# Editing a minibinder against a Fusobacterium Rrf2 regulator

Our target was an Rrf2 family transcriptional regulator from Fusobacterium.

Target sequence: MKITKETDYAFRIVLFLSKHQDDKKRFSGDELVEINEIPKNLGKRILTRLVEGKIINSKKGIGGGFCLERDRKNITLFDVMNIIEIMDFKDCVASNEICGFKSGSCAIHVTMERIREVLFSEFKAVTFEDLAVLENNGCKKICKK

Starting minibinder: MSDDEMLFWDMLLIYREIKPRVAALGGNKEDSIEVLEKVADVGMKAFDSGVSMARVRRLMLREMRYNIRKFKERRQ

This is the structural model for those sequences.
Amino acid sequence: MKITKETDYAFRIVLFLSKHQDDKKRFSGDELVEINEIPKNLGKRILTRLVEGKIINSKKGIGGGFCLERDRKNITLFDVMNIIEIMDFKDCVASNEICGFKSGSCAIHVTMERIREVLFSEFKAVTFEDLAVLENNGCKKICKK
Amino acid sequence: MSDDEMLFWDMLLIYREIKPRVAALGGNKEDSIEVLEKVADVGMKAFDSGVSMARVRRLMLREMRYNIRKFKERRQ
Repeated sequence: MKITKETDYAFRIVLFLSKHQDDKKRFSGDELVEINEIPKNLGKRILTRLVEGKIINSKKGIGGGFCLERDRKNITLFDVMNIIEIMDFKDCVASNEICGFKSGSCAIHVTMERIREVLFSEFKAVTFEDLAVLENNGCKKICKK
Repeated sequence: MSDDEMLFWDMLLIYREIKPRVAALGGNKEDSIEVLEKVADVGMKAFDSGVSMARVRRLMLREMRYNIRKFKERRQ
């Protein structure tokens, strides 16, 4: 499993919106990419995928922009990662052919599947509420980098 | 992991423990954040003083347990 720059930038966008959830404010795509130091064309692609994945929503016109589609307590690292990385994850997880293993009897395959399940469970265990609260109300020094 | 990164991770794990314990005592999210803020204040002060990260963690866990106990006492 690989985590790309695209996934990292998506995390930045969703975390920023999560930190401002209570402001009930929408942010333009240009604001989101500028604030989070994301290349504009990549940022536009990420925002489109996050809308399609129901993580954020968009509204056109005056007062428009992006905000979270659902409460930050219901958005995990896995939810965002799965939206951005979906093609790579599906190919690896969905087919023994890609992993080069056909029967499930190999000790290596079984062990790697267990490790993969543990890794995914850790991504599912971290919500953007956790991260937003930690940055706003916990260890602020790390967030000032 | 750097000391900064260990501090963040320790606080995340502590917040995960605070949430269900406060909820079990009838508390809400704001109650859990209040406990976290008290733990974070102790943790940041200890971190700034330069003591080992193991000591920072122990001080934060002690503060967490103290504040959860006080929360329980107020509800009895």

The structures here were computed rather than measured, so take every effect on binding as a prediction.

## Round 1

We began with D4E and M44D, and the design was predicted to bind more tightly. On binder helix 1, Asp4 had touched the target's Ile142, and the longer glutamate reached Lys141 too. On helix 2, Met44 had rested against the target's Cys139 and Lys141, whereas aspartate lay against Lys140 and Lys141. Acidic groups plausibly suited these lysines, though neither edit was tested alone. Both were carried forward.

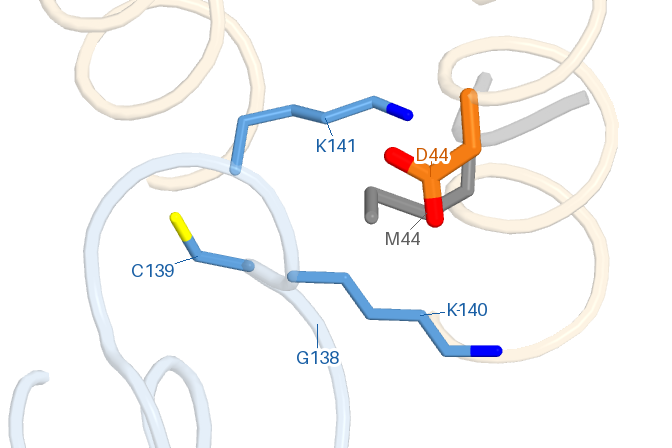
M44D, with the old side chain in gray, the new one in orange, and the target's Gly138, Cys139, Lys140 and Lys141 in blue. Throughout, dashed lines are the polar contacts of just the one model drawn; the discussion ignores those that don't recur across predictions.

## Round 2

Next came M11G, Y15A and D44N, which made predicted binding far weaker and were dropped. The binder could no longer be placed reliably, so we had only the old contacts to reason from. Its Met11 had touched the target's Gly138, while its Tyr15 had hydrogen-bonded to the target's Glu129 and covered Asp130, Val133 and Leu134. Shrinking both probably removed useful packing, and D44N took away a charge beside the target's lysines.

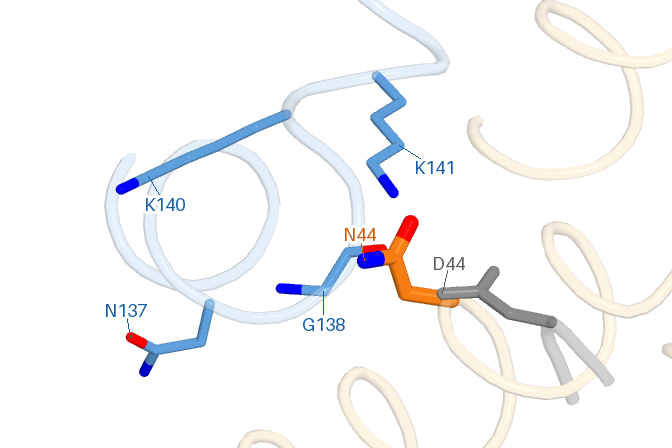
D44N beside the target's Asn137, Gly138, Lys140 and Lys141.

## Round 3

With E4G, K19H, K29N and D44W, the design was predicted to bind much more weakly, and no dependable complex emerged. The binder's Lys19 had formed salt bridges with the target's Glu129 and Asp130, a job poorly suited to a shorter, mostly neutral histidine. Both acidic residues from round 1 disappeared too, so lost charge pairing was one possible cause.

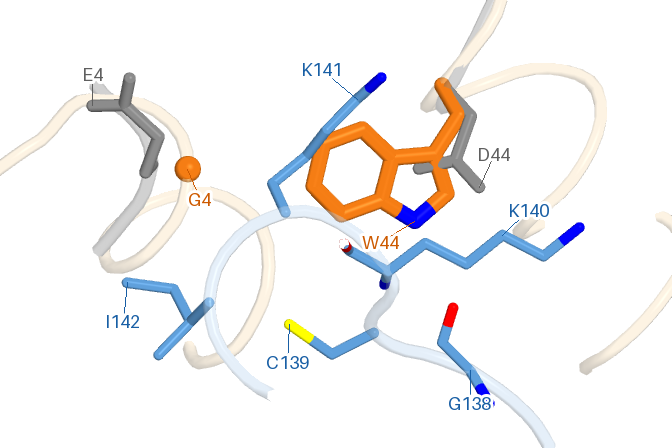
D44W and E4G, overlaid on the earlier pose, along the target's Gly138 to Ile142.

## Round 4

The pair R16V and I33W also weakened predicted binding sharply, leaving the binder's position uncertain. Arg16, on binder helix 1, had touched the target's Ala125, and Ile33, on helix 2, had fitted against the target's Val133 and Asn137. Tryptophan may have been too bulky there, or valine too short and too poor a helix former.

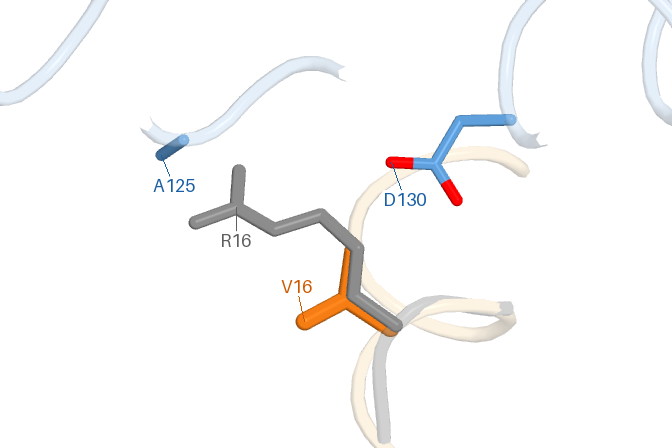
R16V, superimposed on the earlier pose, near the target's Ala125 and Asp130.

## Round 5

What about E4Q, L12F and S32N? This variant was predicted to bind far more weakly, with no trustworthy placement. The binder lost a negative charge near the target's Lys141, and its Leu12, which had met the target's Leu134, became a larger ring. Ser32, on binder helix 2, had made no lasting contact. The old contacts did not reveal which change mattered.

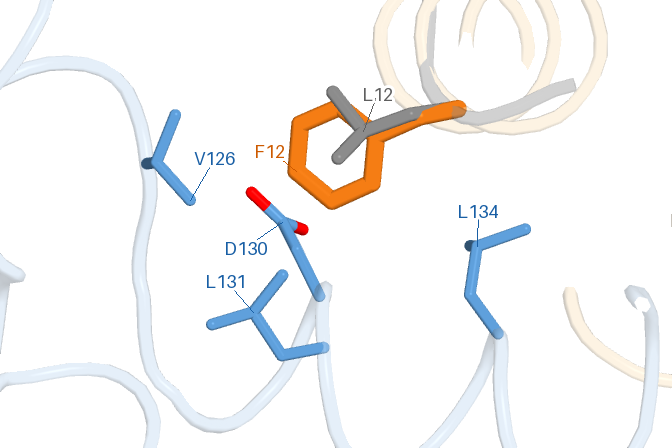
L12F, laid onto the earlier pose, among the target's Val126, Asp130, Leu131 and Leu134.

## Round 6

L7Q, L12V, K29W and F47D together brought a large fall in predicted binding, and the new contacts could not be read. The binder's Leu7 and Phe47 had both leaned on the target's Lys141. Remember that lysine carries a hydrocarbon stalk beneath its charge: polar replacements may have covered that stalk poorly, even with aspartate offering the opposite charge.

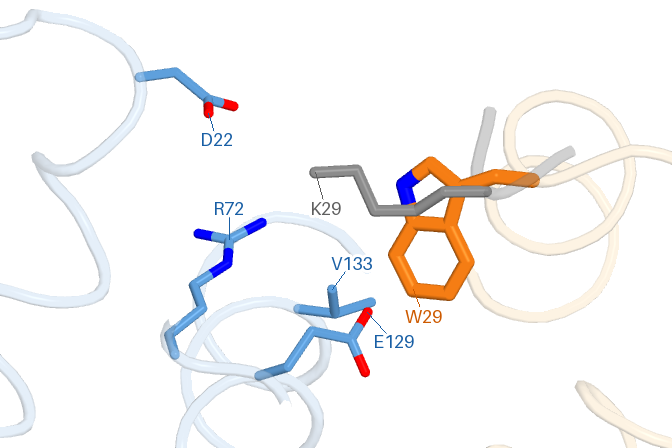
K29W, overlaid on the earlier pose, with the target's Asp22, Arg72, Glu129 and Val133.

## Round 7

A variant carrying L7F, L12K, L36M and E37V was predicted to bind much more weakly and had no clear position on the target. L12K put a charge where leucine had met the target's hydrophobic Leu134, which could be costly. On binder helix 2, Leu36 and Glu37 had both touched the target's Asn137, and a valine side chain could not reproduce the glutamate's hydrogen bond to it.

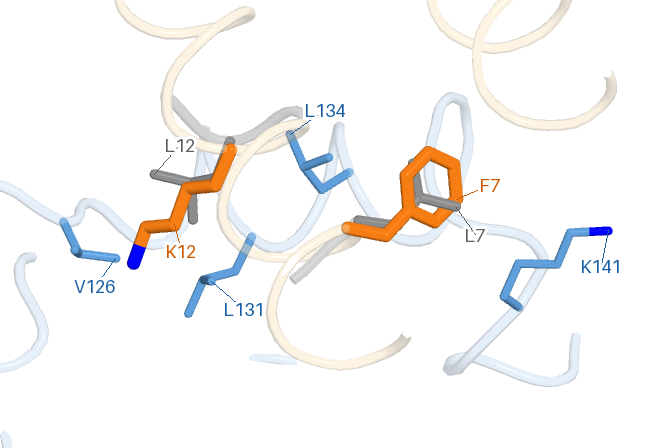
L12K and L7F, placed on the earlier pose, with the target's Val126, Leu131, Leu134 and Lys141.

## Round 8

Then came M11Y, Y15K, L36T and A40N, and predicted binding dropped steeply. Without a reliable complex, we could only infer why. The binder lost its broad Tyr15 ring, while its Met11 and Ala40, both against the target's Gly138, grew larger. Glycine lets a neighboring helix approach closely, so the added bulk may have pushed the partners apart.

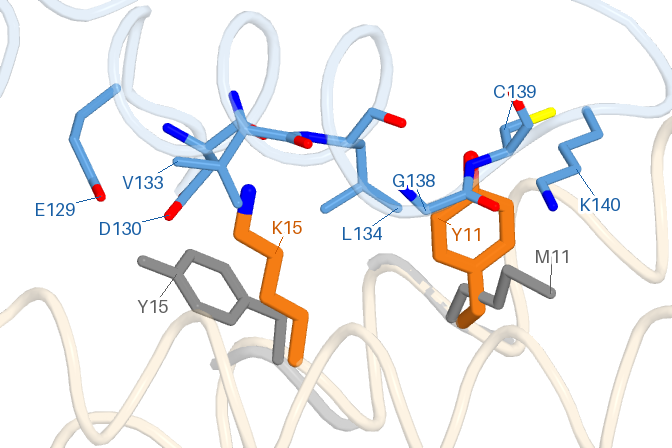
Y15K and M11Y, superimposed on the earlier pose, with target residues including Glu129, Val133, Leu134 and Gly138.

## Round 9

L12I, R16Y and K19R gave a design predicted to bind far more weakly, its placement unresolved. These binder positions had faced the target's helix at Leu134, Ala125 and the Glu129–Asp130 pair, respectively. Isoleucine preserved hydrophobicity and arginine preserved charge, but both changed shape, and tyrosine replaced a flexible charged chain with a ring. Any of these might have disturbed the fit.

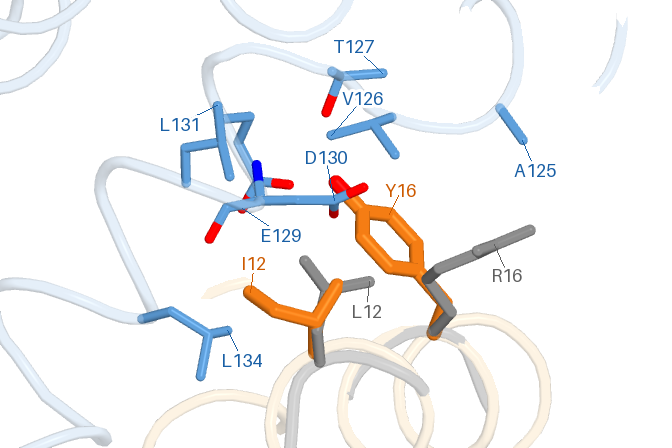
R16Y and L12I, laid onto the earlier pose, with target residues including Ala125, Val126, Asp130 and Leu134.

## Round 10

After L7V, L12I, F47Y and D48E, the binder was predicted to bind more weakly. Its position 7 shifted from the target's Lys141 to Ile142, and its Tyr47 reached both. Its Ile12 still met the target's Leu134, and its Glu48 preserved the salt bridge to the target's Lys141. Elsewhere, though, the binder's Tyr15 lost packing against the target's Glu129 and Leu134, perhaps outweighing new contacts along helix 2. The round 1 variant remained the best design so far.

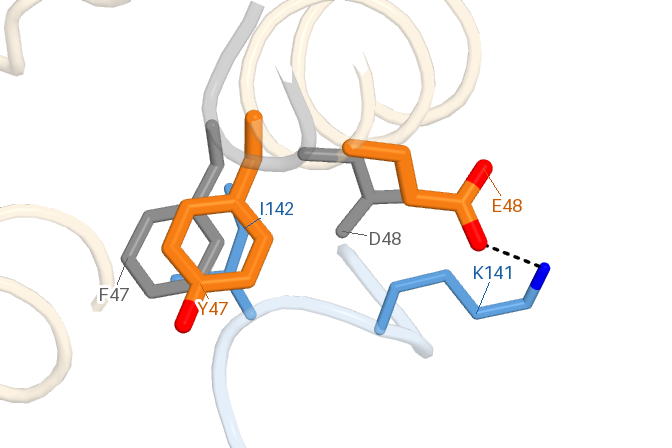
F47Y and D48E beside the target's Lys141 and Ile142.

## Round 11

The next edits were E4A, L12F, K29L and S32N, and this design was predicted to bind more tightly. The binder's Phe12 reached the target's Val126 as well as Leu134, extending the hydrophobic contact. Its Lys29 had paired with the target's Asp22 but sat near the like-charged Arg72; leucine gave up both interactions and rested against the target's Glu129. The binder's Ala4 only grazed the target, and its Asn32 had no stable partner. The target's Glu129 also lost its hydrogen bond and packing with binder Tyr15 and its salt bridge with binder Lys19.

Now think back to round 5, which also contained L12F and S32N. The difference lay at binder positions 4 and 29, although we could not separate their effects. All four edits were carried forward.

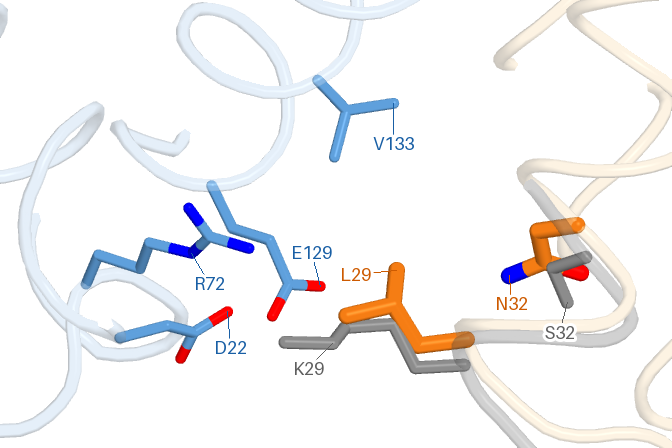
K29L and S32N with the target's Asp22, Arg72, Glu129 and Val133.

## Round 12

Adding L36I and E37M made predicted binding much weaker. The binder's Leu36 had nestled among the target's Val133, Leu134, Asn137 and Gly138, but isoleucine, which branches nearer the backbone, reached only Leu134. The binder's Met37 still touched the target's Asn137, without the former hydrogen bond, and its Asp44 lost a hydrogen bond to the backbone of the target's Lys140. Together, these changes suggested a poorer seating of helix 2.

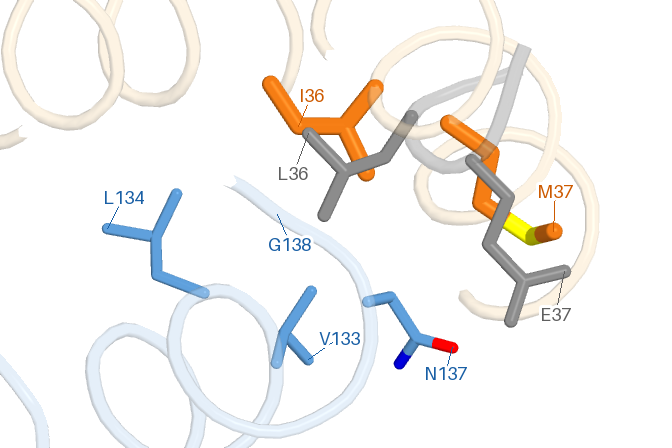
L36I and E37M against the target's Val133, Leu134, Asn137 and Gly138.

## Round 13

With I33W, E37G and D48E, the design was predicted to bind far more weakly and yielded no credible complex. As in round 4, tryptophan replaced the isoleucine facing the target's Val133 and Asn137, strengthening the suspicion of crowding. But glycine also removed the side chain bonded to that asparagine and may have loosened the binder's helix.

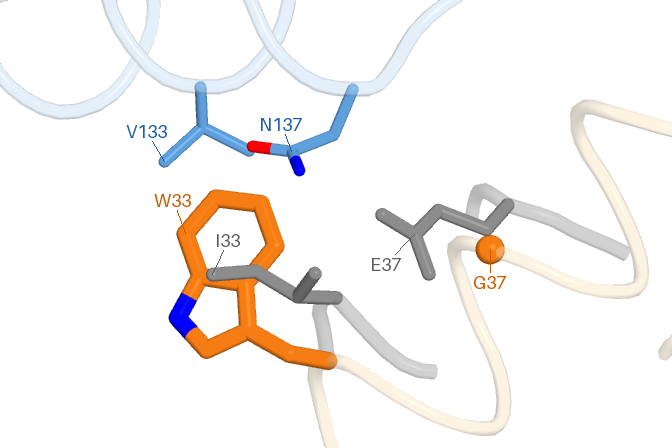
I33W and E37G, overlaid on the earlier pose, beside the target's Val133 and Asn137.

## Round 14

Predicted binding fell a long way with F12I, L29F and E37S, and the binder's placement became uncertain. Isoleucine may have failed to span the target's Val126 and Leu134 as phenylalanine had. Alternatively, the new ring may have crowded the target's Glu129, or serine may have fallen short of Asn137.

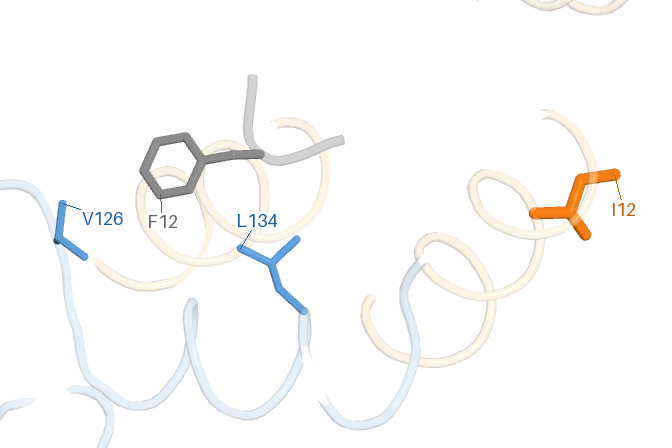
F12I, placed on the earlier pose, near the target's Val126 and Leu134.

## Round 15

F12R, I33T and E37A produced a variant predicted to bind much more weakly, with no reliable structure to inspect. Hydrophobic binder residues that had covered the target's Val126, Leu134 and Val133 became charged or polar, probably a poor match for that surface. Alanine also gave up the hydrogen bond to the target's Asn137. The best design so far still came from round 11.

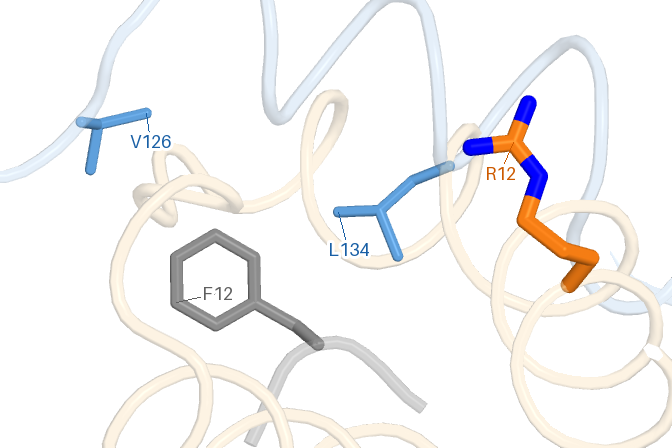
F12R, superimposed on the earlier pose, near the target's Val126 and Leu134.

## Round 16

A variant carrying M11Q, E37K and E73R was predicted to bind more tightly. The binder's Gln11 kept methionine's contacts with the target's Leu134, Gly138 and Cys139 and added a hydrogen bond to the Cys139 backbone. That offered a plausible explanation: glutamine has a similar reach, and its amide can pair with backbone groups exposed in a loop.

Still, the credit could not be assigned. The binder's Lys37 touched the target's Asn137 without glutamate's hydrogen bond, and its Arg73, on helix 3, had no consistent target contact, like the glutamate before it. With all three edits, this became the best design so far.

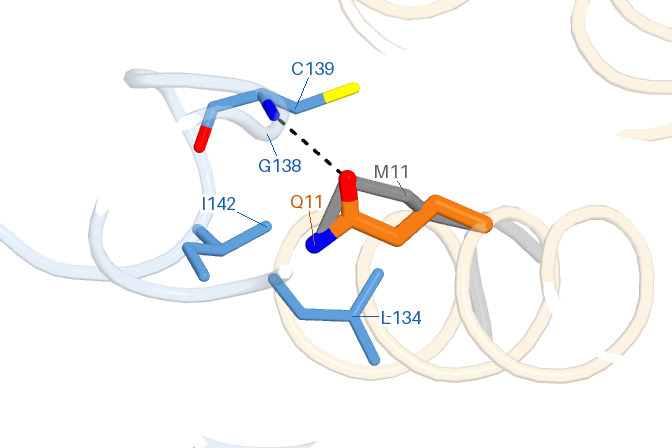
M11Q among the target's Leu134, Gly138, Cys139 and Ile142.

## Round 17

A4Q and K37E led to weaker predicted binding. The binder's Gln4 touched the target's Ile142, as alanine had, and its Glu37 recovered the hydrogen bond to the target's Asn137. The contacts did not explain the decline, but notice the lesson: regaining a hydrogen bond did not guarantee a better prediction.

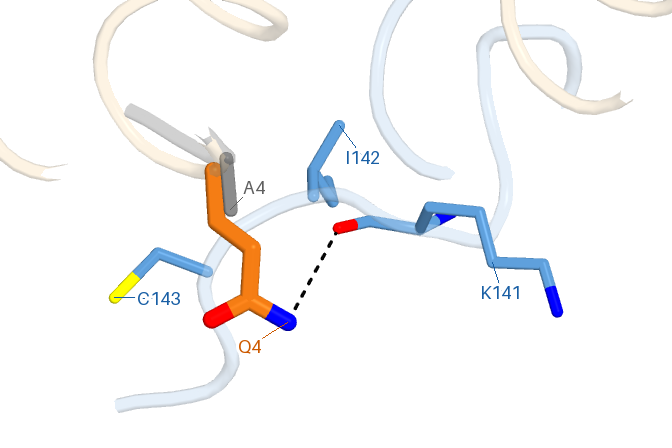
A4Q near the target's Lys141, Ile142 and Cys143.

## Round 18

With L7M, L29M and I33V, the design was predicted to bind far more weakly. Both methionines kept the leucines' target partners: Cys139, Lys141 and Ile142 for position 7, and Glu129 for position 29. The binder's shorter Val33 retained the target's Asn137 but lost Val133, and its Asp48 stopped packing against the target's Lys141. Thinner packing may have contributed, though these modest changes hardly accounted for so large a drop.

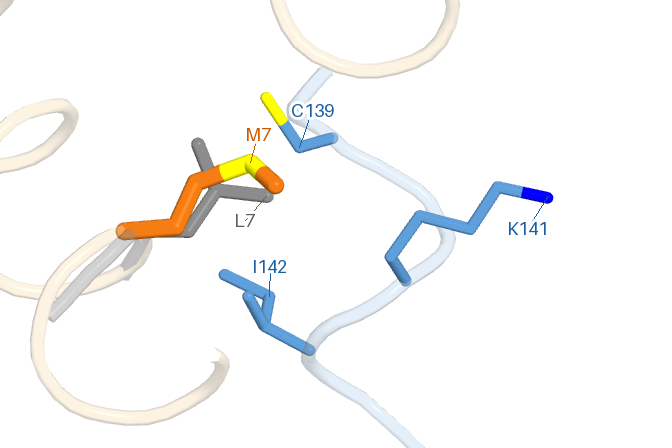
L7M beside the target's Cys139, Lys141 and Ile142.

## What this target wanted from a binder

The overall best came from round 16 and was predicted to bind far more tightly than the start, with a confidently modeled interface. Its net edits were D4A, M11Q, L12F, K29L, S32N, E37K, M44D and E73R.

Final sequence: MSDAEMLFWDQFLIYREIKPRVAALGGNLEDNIEVLKKVADVGDKAFDSGVSMARVRRLMLREMRYNIRKFKRRRQ

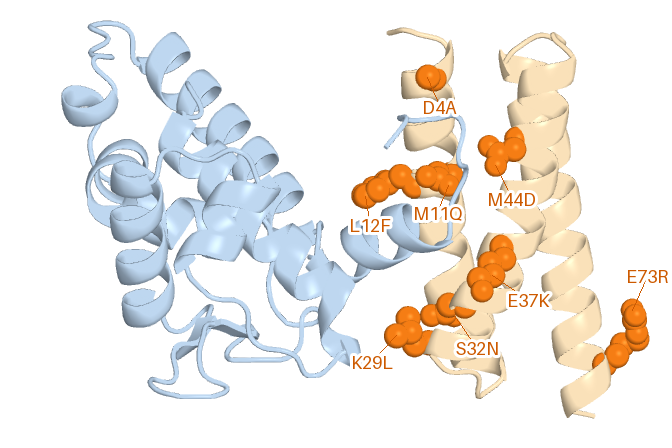
The whole final complex, with the target in pale blue, the binder in pale orange, and side chains that differ from the start as orange spheres.

So what did the predictions favor? Edits always came in groups, so these preferences were inferences. Against the target's Val126, Val133 and Leu134, they favored a fitted hydrophobic face: the binder's aromatic Phe8 (never edited), Phe12 and Tyr15, with its aliphatic Ile33 and Leu36. At the edge, binder Lys19 paired with target Asp130, binder Leu29 offered a neutral side chain to target Glu129, and binder Lys37 lay against target Asn137.

Along the target's loop from Gly138 to Ile142, they favored small alanines at binder positions 4 and 40, hydrophobic cover from binder Leu7 and Phe47, and binder Gln11 and Asp44 hydrogen-bonding to the target's backbone. The binder's Asp48 supplied an acidic partner for the target's Lys141.

They disfavored combinations that stripped the binder's ring from position 15, put charge at 12, enlarged or shrank 33, reshaped 36, or made 7 and 47 polar. Even sets of conservative swaps weakened predicted binding, so side-chain shape appeared to matter alongside chemical class.